# Refining a minibinder against a DUF6877 protein

The surface this binder covers is mostly helical, with leucine and methionine side chains lying among asparagines and glutamates. It belongs to a DUF6877 domain-containing protein from Carnobacteriaceae, and the sequence shown may be just one domain.

Target: MSYEKEIVKALENVPNDIALPVLMDINMRITGWIAGGGNPNDDYIKQQVRYAKNIGQKYGQQKKPLTAGKQSQ

Starting binder: SNRNAPFVEAIVAFTERALDKKEAPVSALVDQMIAYASSQVETLEKSGNFSDEEVNLMRAVLEQAKKAKGGSEADLRAALEAIKKLLQ

Here is the predicted structure of the unmutated complex.
């Protein structure tokens, strides 16, 4: 799965008032990284994937969230 | 070329989903999308990888999308498509 699809999947169940700004911010960061000569396989890109997954874990809304009900960011 | 296309498609899809679920007013989604697209164009301009004509076209699309600000859901969806095509 591409890093873009991993990020999108991580945010899929996050409320849009959080998911959209986060997705847009990550896209801007990655756009700037690649435009500046960075590689999509760099650790910086992996950090963005981990960030998205952490947001999804913390704010994800479905009948499965283990961290349901509280945000700390 | 198309390195950011999956993100742009996802951002458009998330925006359309928020609209479908009535999670935000149309005007707020337009404002957010314009701010996003403006920041993307600025980043691309600073990269030096685009001609002045390409950047001018990008900004013209943004001005067109700004006209959707007080607009209908159909106007927002049209602006999202224009931004998606622009940033592919």
């Amino acid at each position: 799965m591409s890093y873009e699809k991993e990020i999108v999947k991580a945010l899929e169940n996050v409320p849009n008032d959080i998911a959209l700004p986060v997705l847009m911010d990550i896209n801007m960061r990655i756009t700037g990284w690649i435009a500046g000569g960075g590689n999509p396989n760099d650790d910086y890109i992996k950090q963005q994937v981990r960030y998205a997954k952490n947001i999804g874990q913390k704010y994800g809304q479905q009948k499965k969230p283990l961290t349901a009900g509280k945000q700390s960011q | 070329s198309n390195r950011n296309a999956p993100f742009v498609e996802a951002i458009v899809a998330f925006t359309e989903r928020a609209l479908d679920k009535k999670e935000a007013p149309v005007s707020a989604l337009v404002d957010q999308m314009i701010a996003y697209a403006s920041s993307q164009v600025e980043t691309l301009e600073k990269s030096g990888n685009f001609s002045d004509e390409e950047v001018n076209l990008m900004r013209a699309v943004l001005e067109q999308a700004k006209k959707a600000k007080g607009g209908s859901e159909a106007d927002l969806r049209a602006a999202l498509e224009a931004i998606k095509k622009l940033l592919q």

The 88-residue binder meets the target mainly through its first two helices. At each step, a script makes replacements in the running best, and the result is compared with that design. All structures and changes in binding here come from computation, not experiment.

## F14Y

What does an added hydroxyl do? In the binder's first helix, Phe14 rests against target Leu11, Glu12, Ala19, Leu20 and Leu23. With tyrosine, predicted affinity falls. The new side chain hydrogen-bonds to the backbone of target Leu11 and Glu12 but leaves Leu20 and Leu23, probably a poor trade.

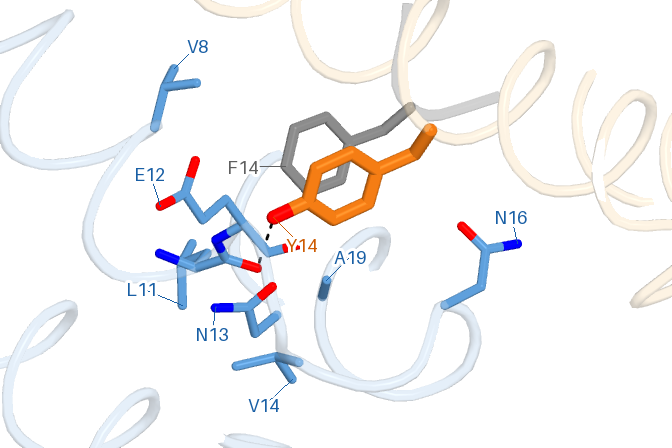
F14Y near target Leu11, Glu12 and Ala19, with the old side chain gray, the new one orange and target residues blue. Only one of the repeated predictions is pictured each time, with dashes for its possible hydrogen bonds; the text follows the consensus of the predictions, so the two can differ.

## N4D, I11L and L44E

How do two acids and a leucine fare? Binder Asn4 hydrogen-bonds to target Thr31, which Leu44 grazes, while binder Ile11 contacts target Leu23, Met24 and Asn27. Predicted affinity falls sharply. No reliable pose emerges, so the cause stays unclear.

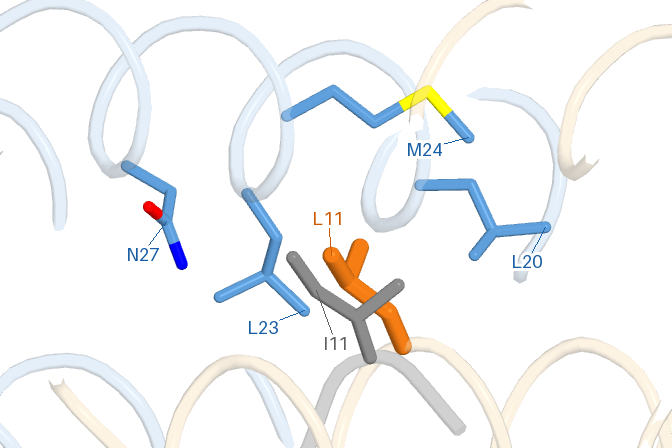
I11L beside target Leu23, Met24 and Asn27.

## A13R and N49K

Does positive charge suit this surface? Binder Ala13 has no steady contact, and loop residue Asn49 only brushes target Ala35. The pair is predicted to be beneficial and becomes the running best. Binder Arg13 and Arg17 both gain salt bridges to target Glu12, while Lys49 finds no lasting partner. Charge pairing may explain the gain, though neither replacement is tested alone.

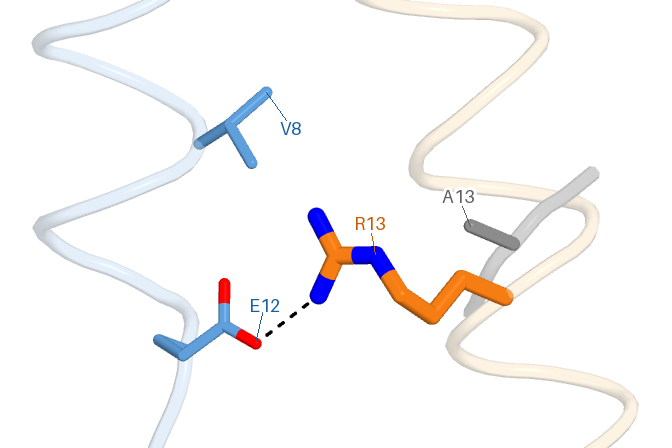
A13R with target Val8 and Glu12.

## F7Y and A18D

Is there room for more polarity on the first helix? Binder Phe7 lies against target Glu4, Ile7, Leu23 and Asn27, and binder Ala18 touches target Asn16. The combination is predicted to be neutral and is not kept. Tyr7 preserves the ring's contacts and Asp18 hydrogen-bonds to target Asn16, perhaps gaining no more than water already provides.

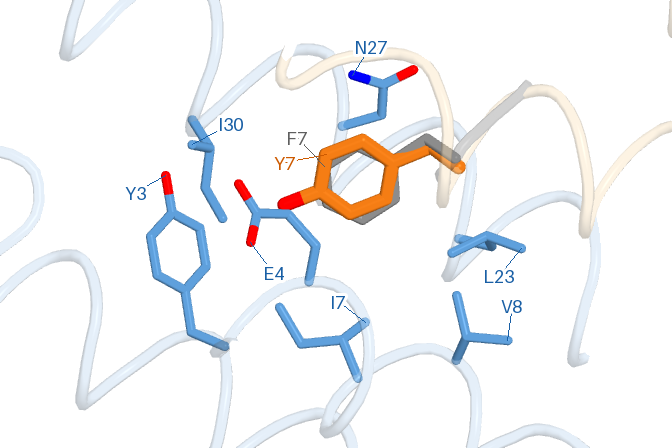
F7Y among target Glu4, Ile7, Leu23 and Asn27.

## R13E, R17S and L29I

What if the charges change? Binder Arg13 and Arg17 pair with target Glu12, while Leu29, in the second helix, skims target Leu20. Predicted affinity drops steeply, and the pose is uncertain. Repulsion between binder Glu13 and target Glu12 is one possible cause.

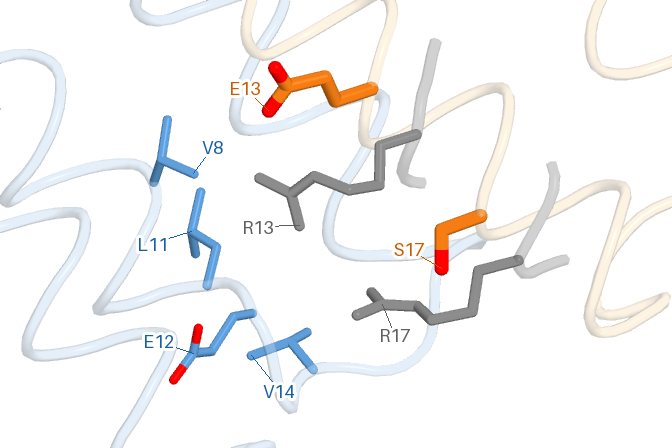
R17S and R13E near target Leu11 and Glu12.

## E23Q and S39M

How do an amide and a longer side chain compare? Binder Glu23, in a loop, hydrogen-bonds to the backbone of target Asn16, and binder Ser39 touches target Met28. Predicted affinity holds level, so the running best stands. Gln23 and Met39 keep the same partners, which may be why.

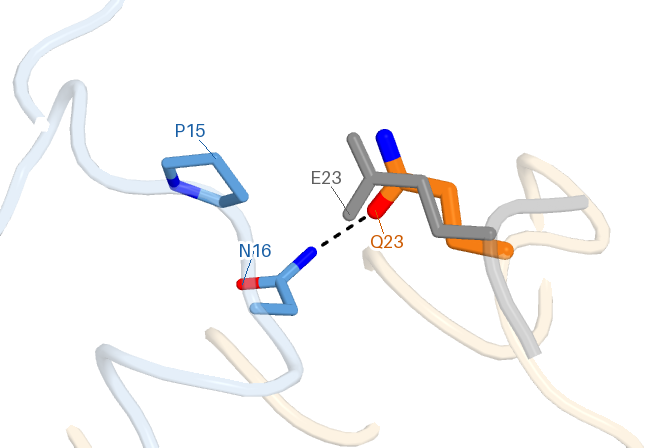
E23Q beside target Pro15 and Asn16.

## P6E and R17A

What do these first-helix positions contribute? Binder Pro6 sits against target Glu4, and binder Arg17 engages both the side chain and backbone of target Glu12. The replacements are predicted to be neutral and are set aside. Binder Glu6 adds contact with target Lys5, while Ala17 merely grazes target Asn16. Either Arg17 is dispensable or Glu6 compensates.

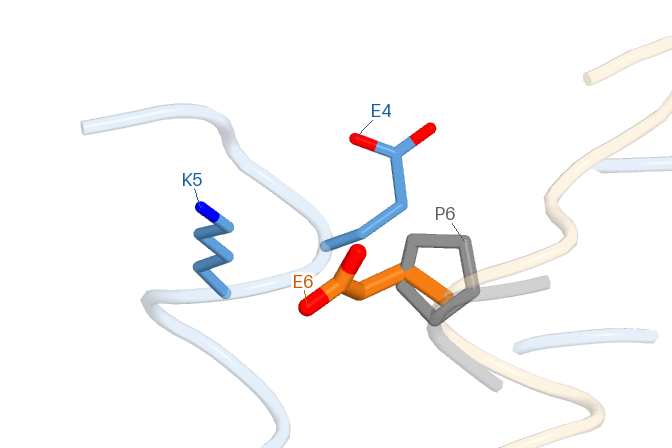
P6E with target Glu4 and Lys5.

## I11M and L29K

Do longer, flexible side chains fit? Binder Ile11 contacts target Leu23 and Met24, and binder Leu29 lightly touches target Leu20. The pair is predicted to be strongly deleterious. Yet both new residues reach target Leu20, and Lys29 forms a salt bridge with target Asp17. These contacts do not explain the loss.

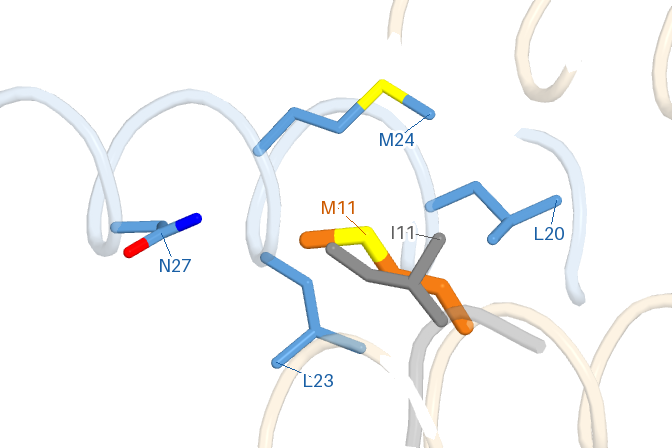
I11M near target Leu20, Leu23 and Met24.

## F14W and T15V

What about a larger ring? Binder Phe14 spans the patch from target Leu11 to Leu23, and neighboring Thr15 brushes target Leu20. Predicted affinity falls a long way. Trp14 keeps the hydrophobic partners, but both binder arginines lose their salt bridges to target Glu12. The bulk may shift the helix, although Val15 could also contribute.

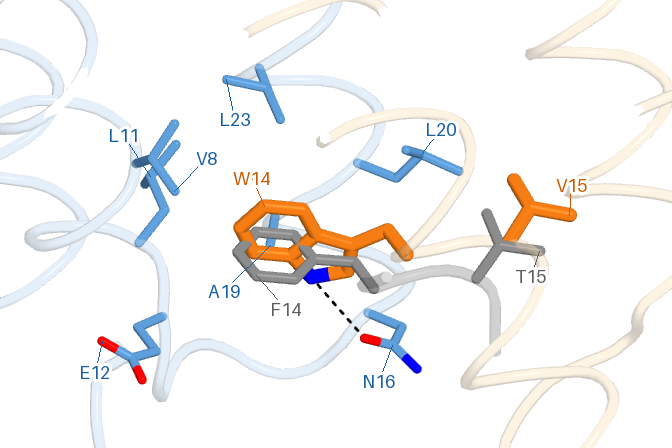
F14W among target Leu11, Asn16, Ala19, Leu20 and Leu23.

## I11M

What does methionine do alone in place of binder Ile11, which meets target Leu23 and Met24? Predicted affinity falls. Met11 adds target Leu20 and Asn27, but binder Phe14 loses target Leu20 and binder Tyr36 loses target Met24, so it may disturb its neighbors. The steeper fall with L29K suggests that lysine carries its own cost.

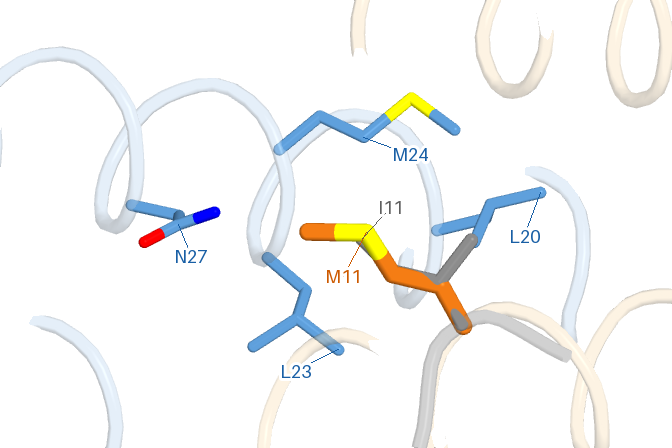
I11M with target Leu20, Leu23, Met24 and Asn27.

## F14M, E23Q and L29R

Can a flexible chain stand in for a ring? Binder Phe14 covers target Leu11, Leu20 and Leu23, binder Glu23 bonds to target Asn16, and binder Leu29 skims target Leu20. The set is predicted to be severely deleterious, with no dependable pose. E23Q was part of a neutral pair earlier, so suspicion falls on the other two.

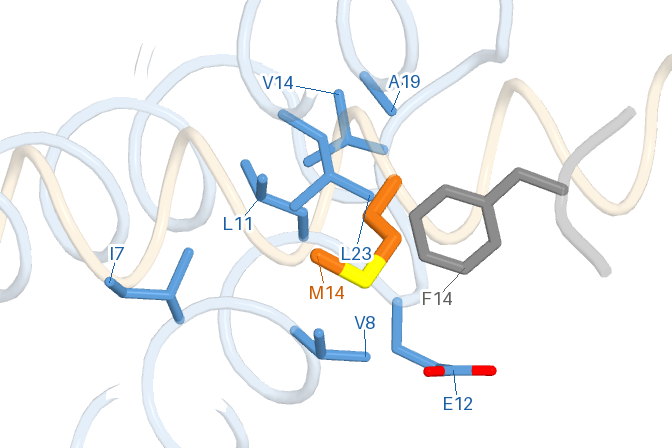
F14M laid onto the earlier design's pose, near target Leu11, Ala19 and Leu23.

## R13I and A24T

How do branched side chains fare here? Binder Arg13 pairs with target Glu12, while loop residue Ala24 has no steady partner. Predicted affinity declines. Ile13 makes no lasting contact, binder Arg17 loses its salt bridge too, and Thr24 only grazes target Asp17. The lost charge pairing may contribute, but Thr24 cannot be excluded.

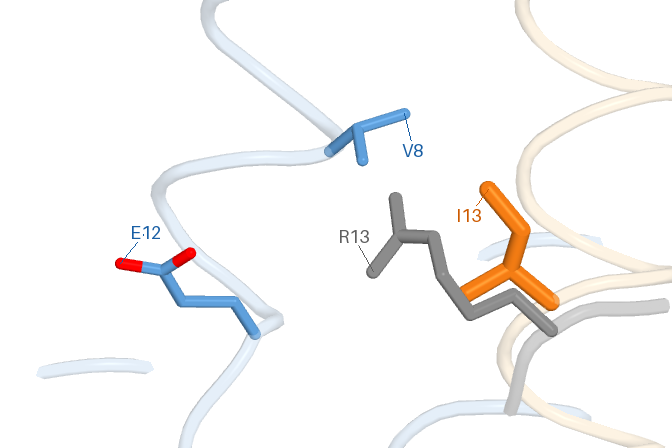
R13I with target Val8 and Glu12.

## F7A

What happens when binder Phe7, lying against target Glu4, Ile7, Leu23 and Asn27, shrinks to alanine? Predicted affinity plunges, and the model finds no convincing pose. A methyl group probably cannot cover the surface the ring buries.

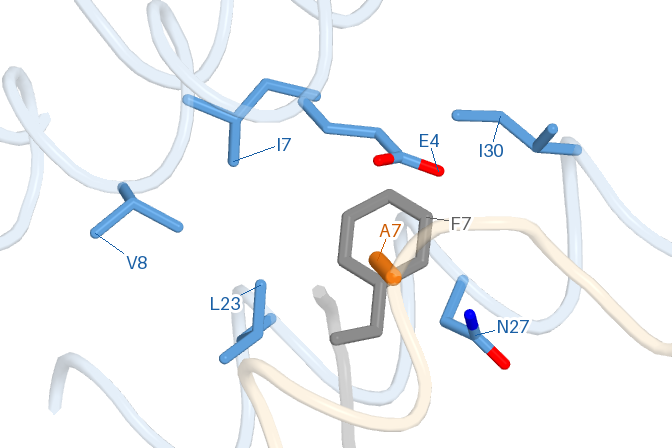
F7A near target Glu4, Ile7, Leu23 and Asn27.

## F7Y, T15S and A35S

How does tyrosine do alongside two serines? Binder Phe7 contacts target Glu4, Ile7, Leu23 and Asn27, binder Thr15 brushes target Leu20, and binder Ala35 has no steady contact. Predicted affinity rises, and all three carry forward. Tyr7 keeps most of the ring's partners, the serines add none, and binder Arg3 and Asn4 gain hydrogen bonds to target Tyr3 and Asn27, respectively. Since F7Y with A18D was neutral, tyrosine cannot take sole credit.

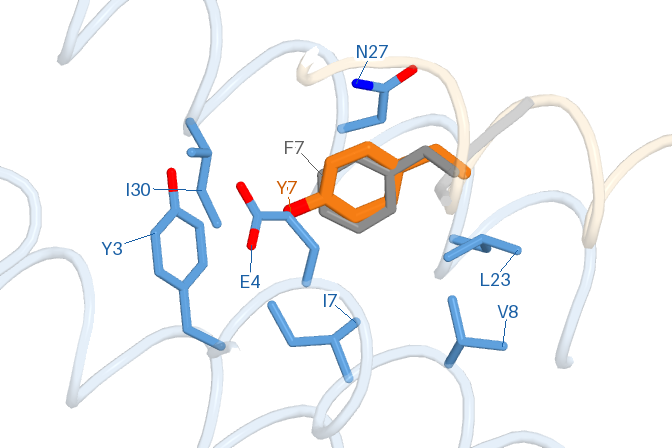
F7Y with target Tyr3, Glu4, Leu23 and Asn27.

## F14H

What does a smaller, polar ring do where binder Phe14 meets target Leu11, Glu12, Ala19, Leu20 and Leu23? It is predicted to be beneficial and joins the running best. His14 hydrogen-bonds to target Asn16 and the backbone of target Leu11 while still touching Leu20 and Leu23. Unlike tyrosine, it seems to satisfy polar groups without giving up that packing.

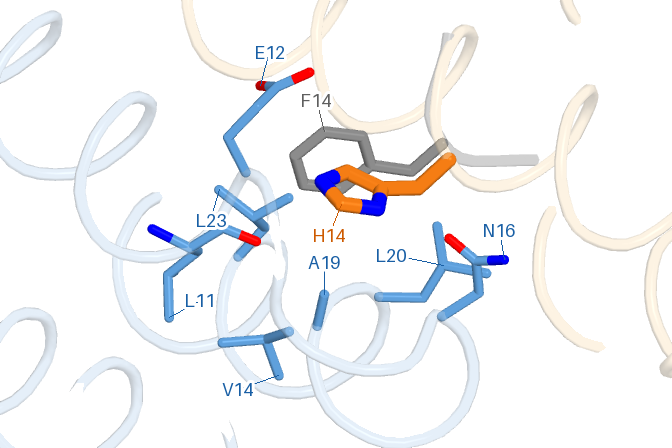
F14H among target Leu11, Asn16, Leu20 and Leu23.

## S39T and A60F

What do replacements in the second and third helices bring? Binder Ser39 touches target Met28, while Ala60 has no steady target contact. Predicted affinity climbs, and both are kept. Thr39 stays on target Met28, now joined by binder Tyr36, and binder Gln40 gains hydrogen bonds to target Asn27 and Thr31. The second helix may sit better, through either Thr39 or an indirect effect of Phe60, which has no steady target contact either.

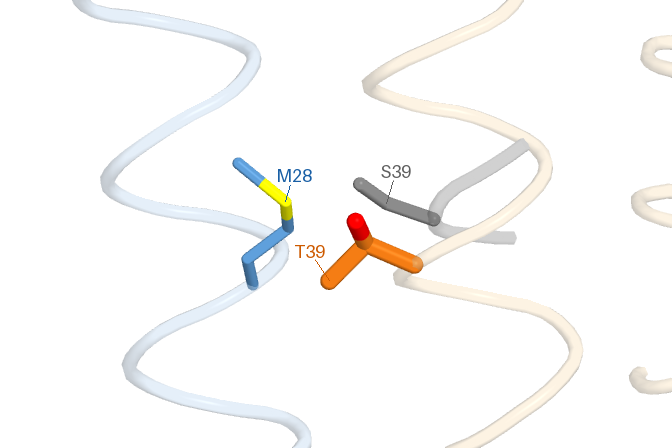
S39T beside target Met28.

## H14R and T39V

How do arginine and valine compare? Binder His14 bonds to target Leu11 and Asn16, and binder Thr39 rests on target Met28. Predicted affinity barely moves, leaving the running best in place. Val39 keeps its partner, while Arg14 retains target Asn16 and Leu20 and adds backbone bonds to target Glu12 and Val14. These may offset the loss of both salt bridges to Glu12.

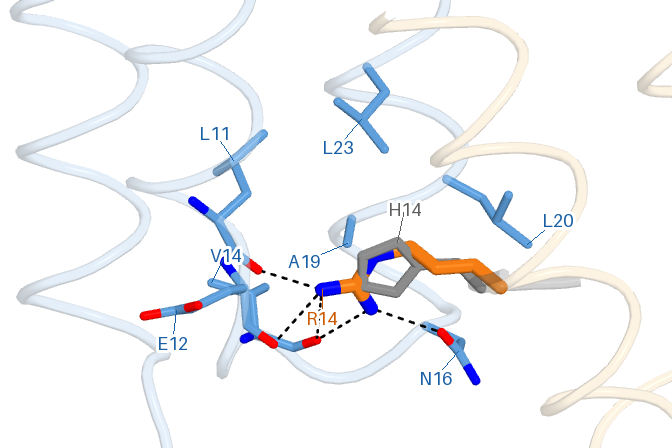
H14R with target Leu11, Glu12, Val14 and Asn16.

## R13N and K49N

What if two positive residues become amides? Binder Arg13 pairs with target Glu12, and binder Lys49 now lies against target Ala35. The pair is predicted to be neutral and is not adopted. Both salt bridges to Glu12 disappear, while Asn49 hydrogen-bonds to the backbone of target Ile34 and Ala35, possibly compensating.

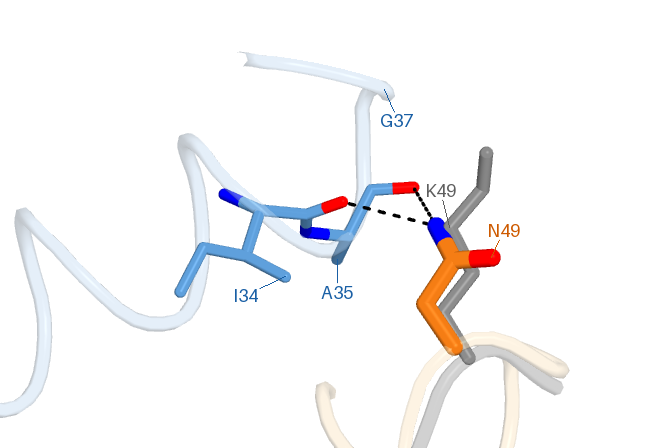
K49N near target Ile34, Ala35 and Gly37.

## I11F

Can a ring replace binder Ile11, now touching target Leu20, Leu23 and Met24? Predicted affinity is essentially unchanged, and isoleucine stays. Phe11 keeps target Leu20 and Met24 but leaves Leu23. Size alone therefore seems unlikely to explain methionine's earlier cost.

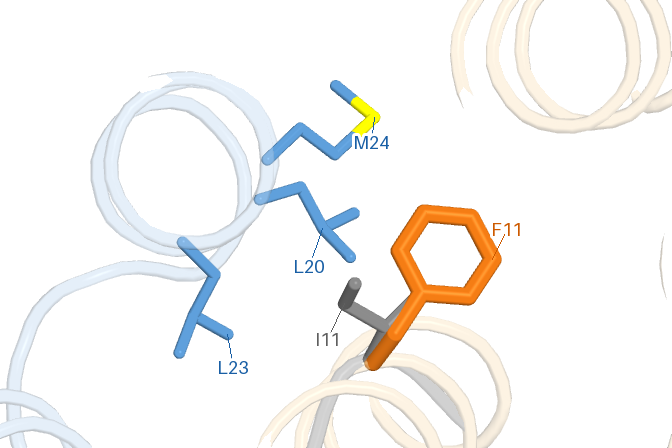
I11F beside target Leu20, Leu23 and Met24.

## What this target wants

The best design carries F7Y, A13R, F14H, T15S, A35S, S39T, N49K and A60F. Its modelled interface is confident, and its predicted affinity is far above the starting binder's.

Final binder: SNRNAPYVEAIVRHSERALDKKEAPVSALVDQMISYASTQVETLEKSGKFSDEEVNLMRFVLEQAKKAKGGSEADLRAALEAIKKLLQ

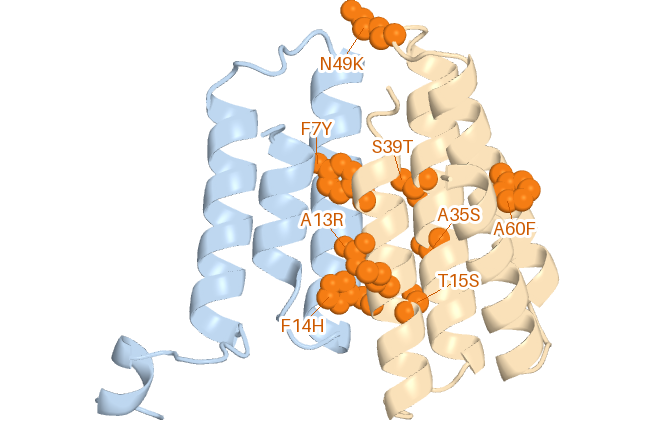
The final complex, with the target pale blue, the binder pale orange and side chains that differ from the start as orange spheres.

On the binder's first helix, the predictions favor an aromatic ring at position 7, against target Glu4 and Asn27, and isoleucine or phenylalanine at 11, over target Leu20 and Met24. Position 14 does best with a side chain that hydrogen-bonds to target Asn16 and the Leu11 backbone while touching Leu20, as histidine and arginine do. Binder Arg13 and Arg17 complement target Glu12, though some variants lose those salt bridges at no predicted cost.

On the second helix, binder Tyr36 and Gln40, never varied, combine packing and hydrogen bonds across target Met24, Asn27, Met28 and Thr31. Threonine or valine at binder position 39 suits target Met28.

The predictions disfavor binder Ala7, Met11 and Tyr14, each tested alone. Evidence from combined replacements also argues, less firmly, against tryptophan or methionine at 14, an acid at 13 and a positive charge at 29.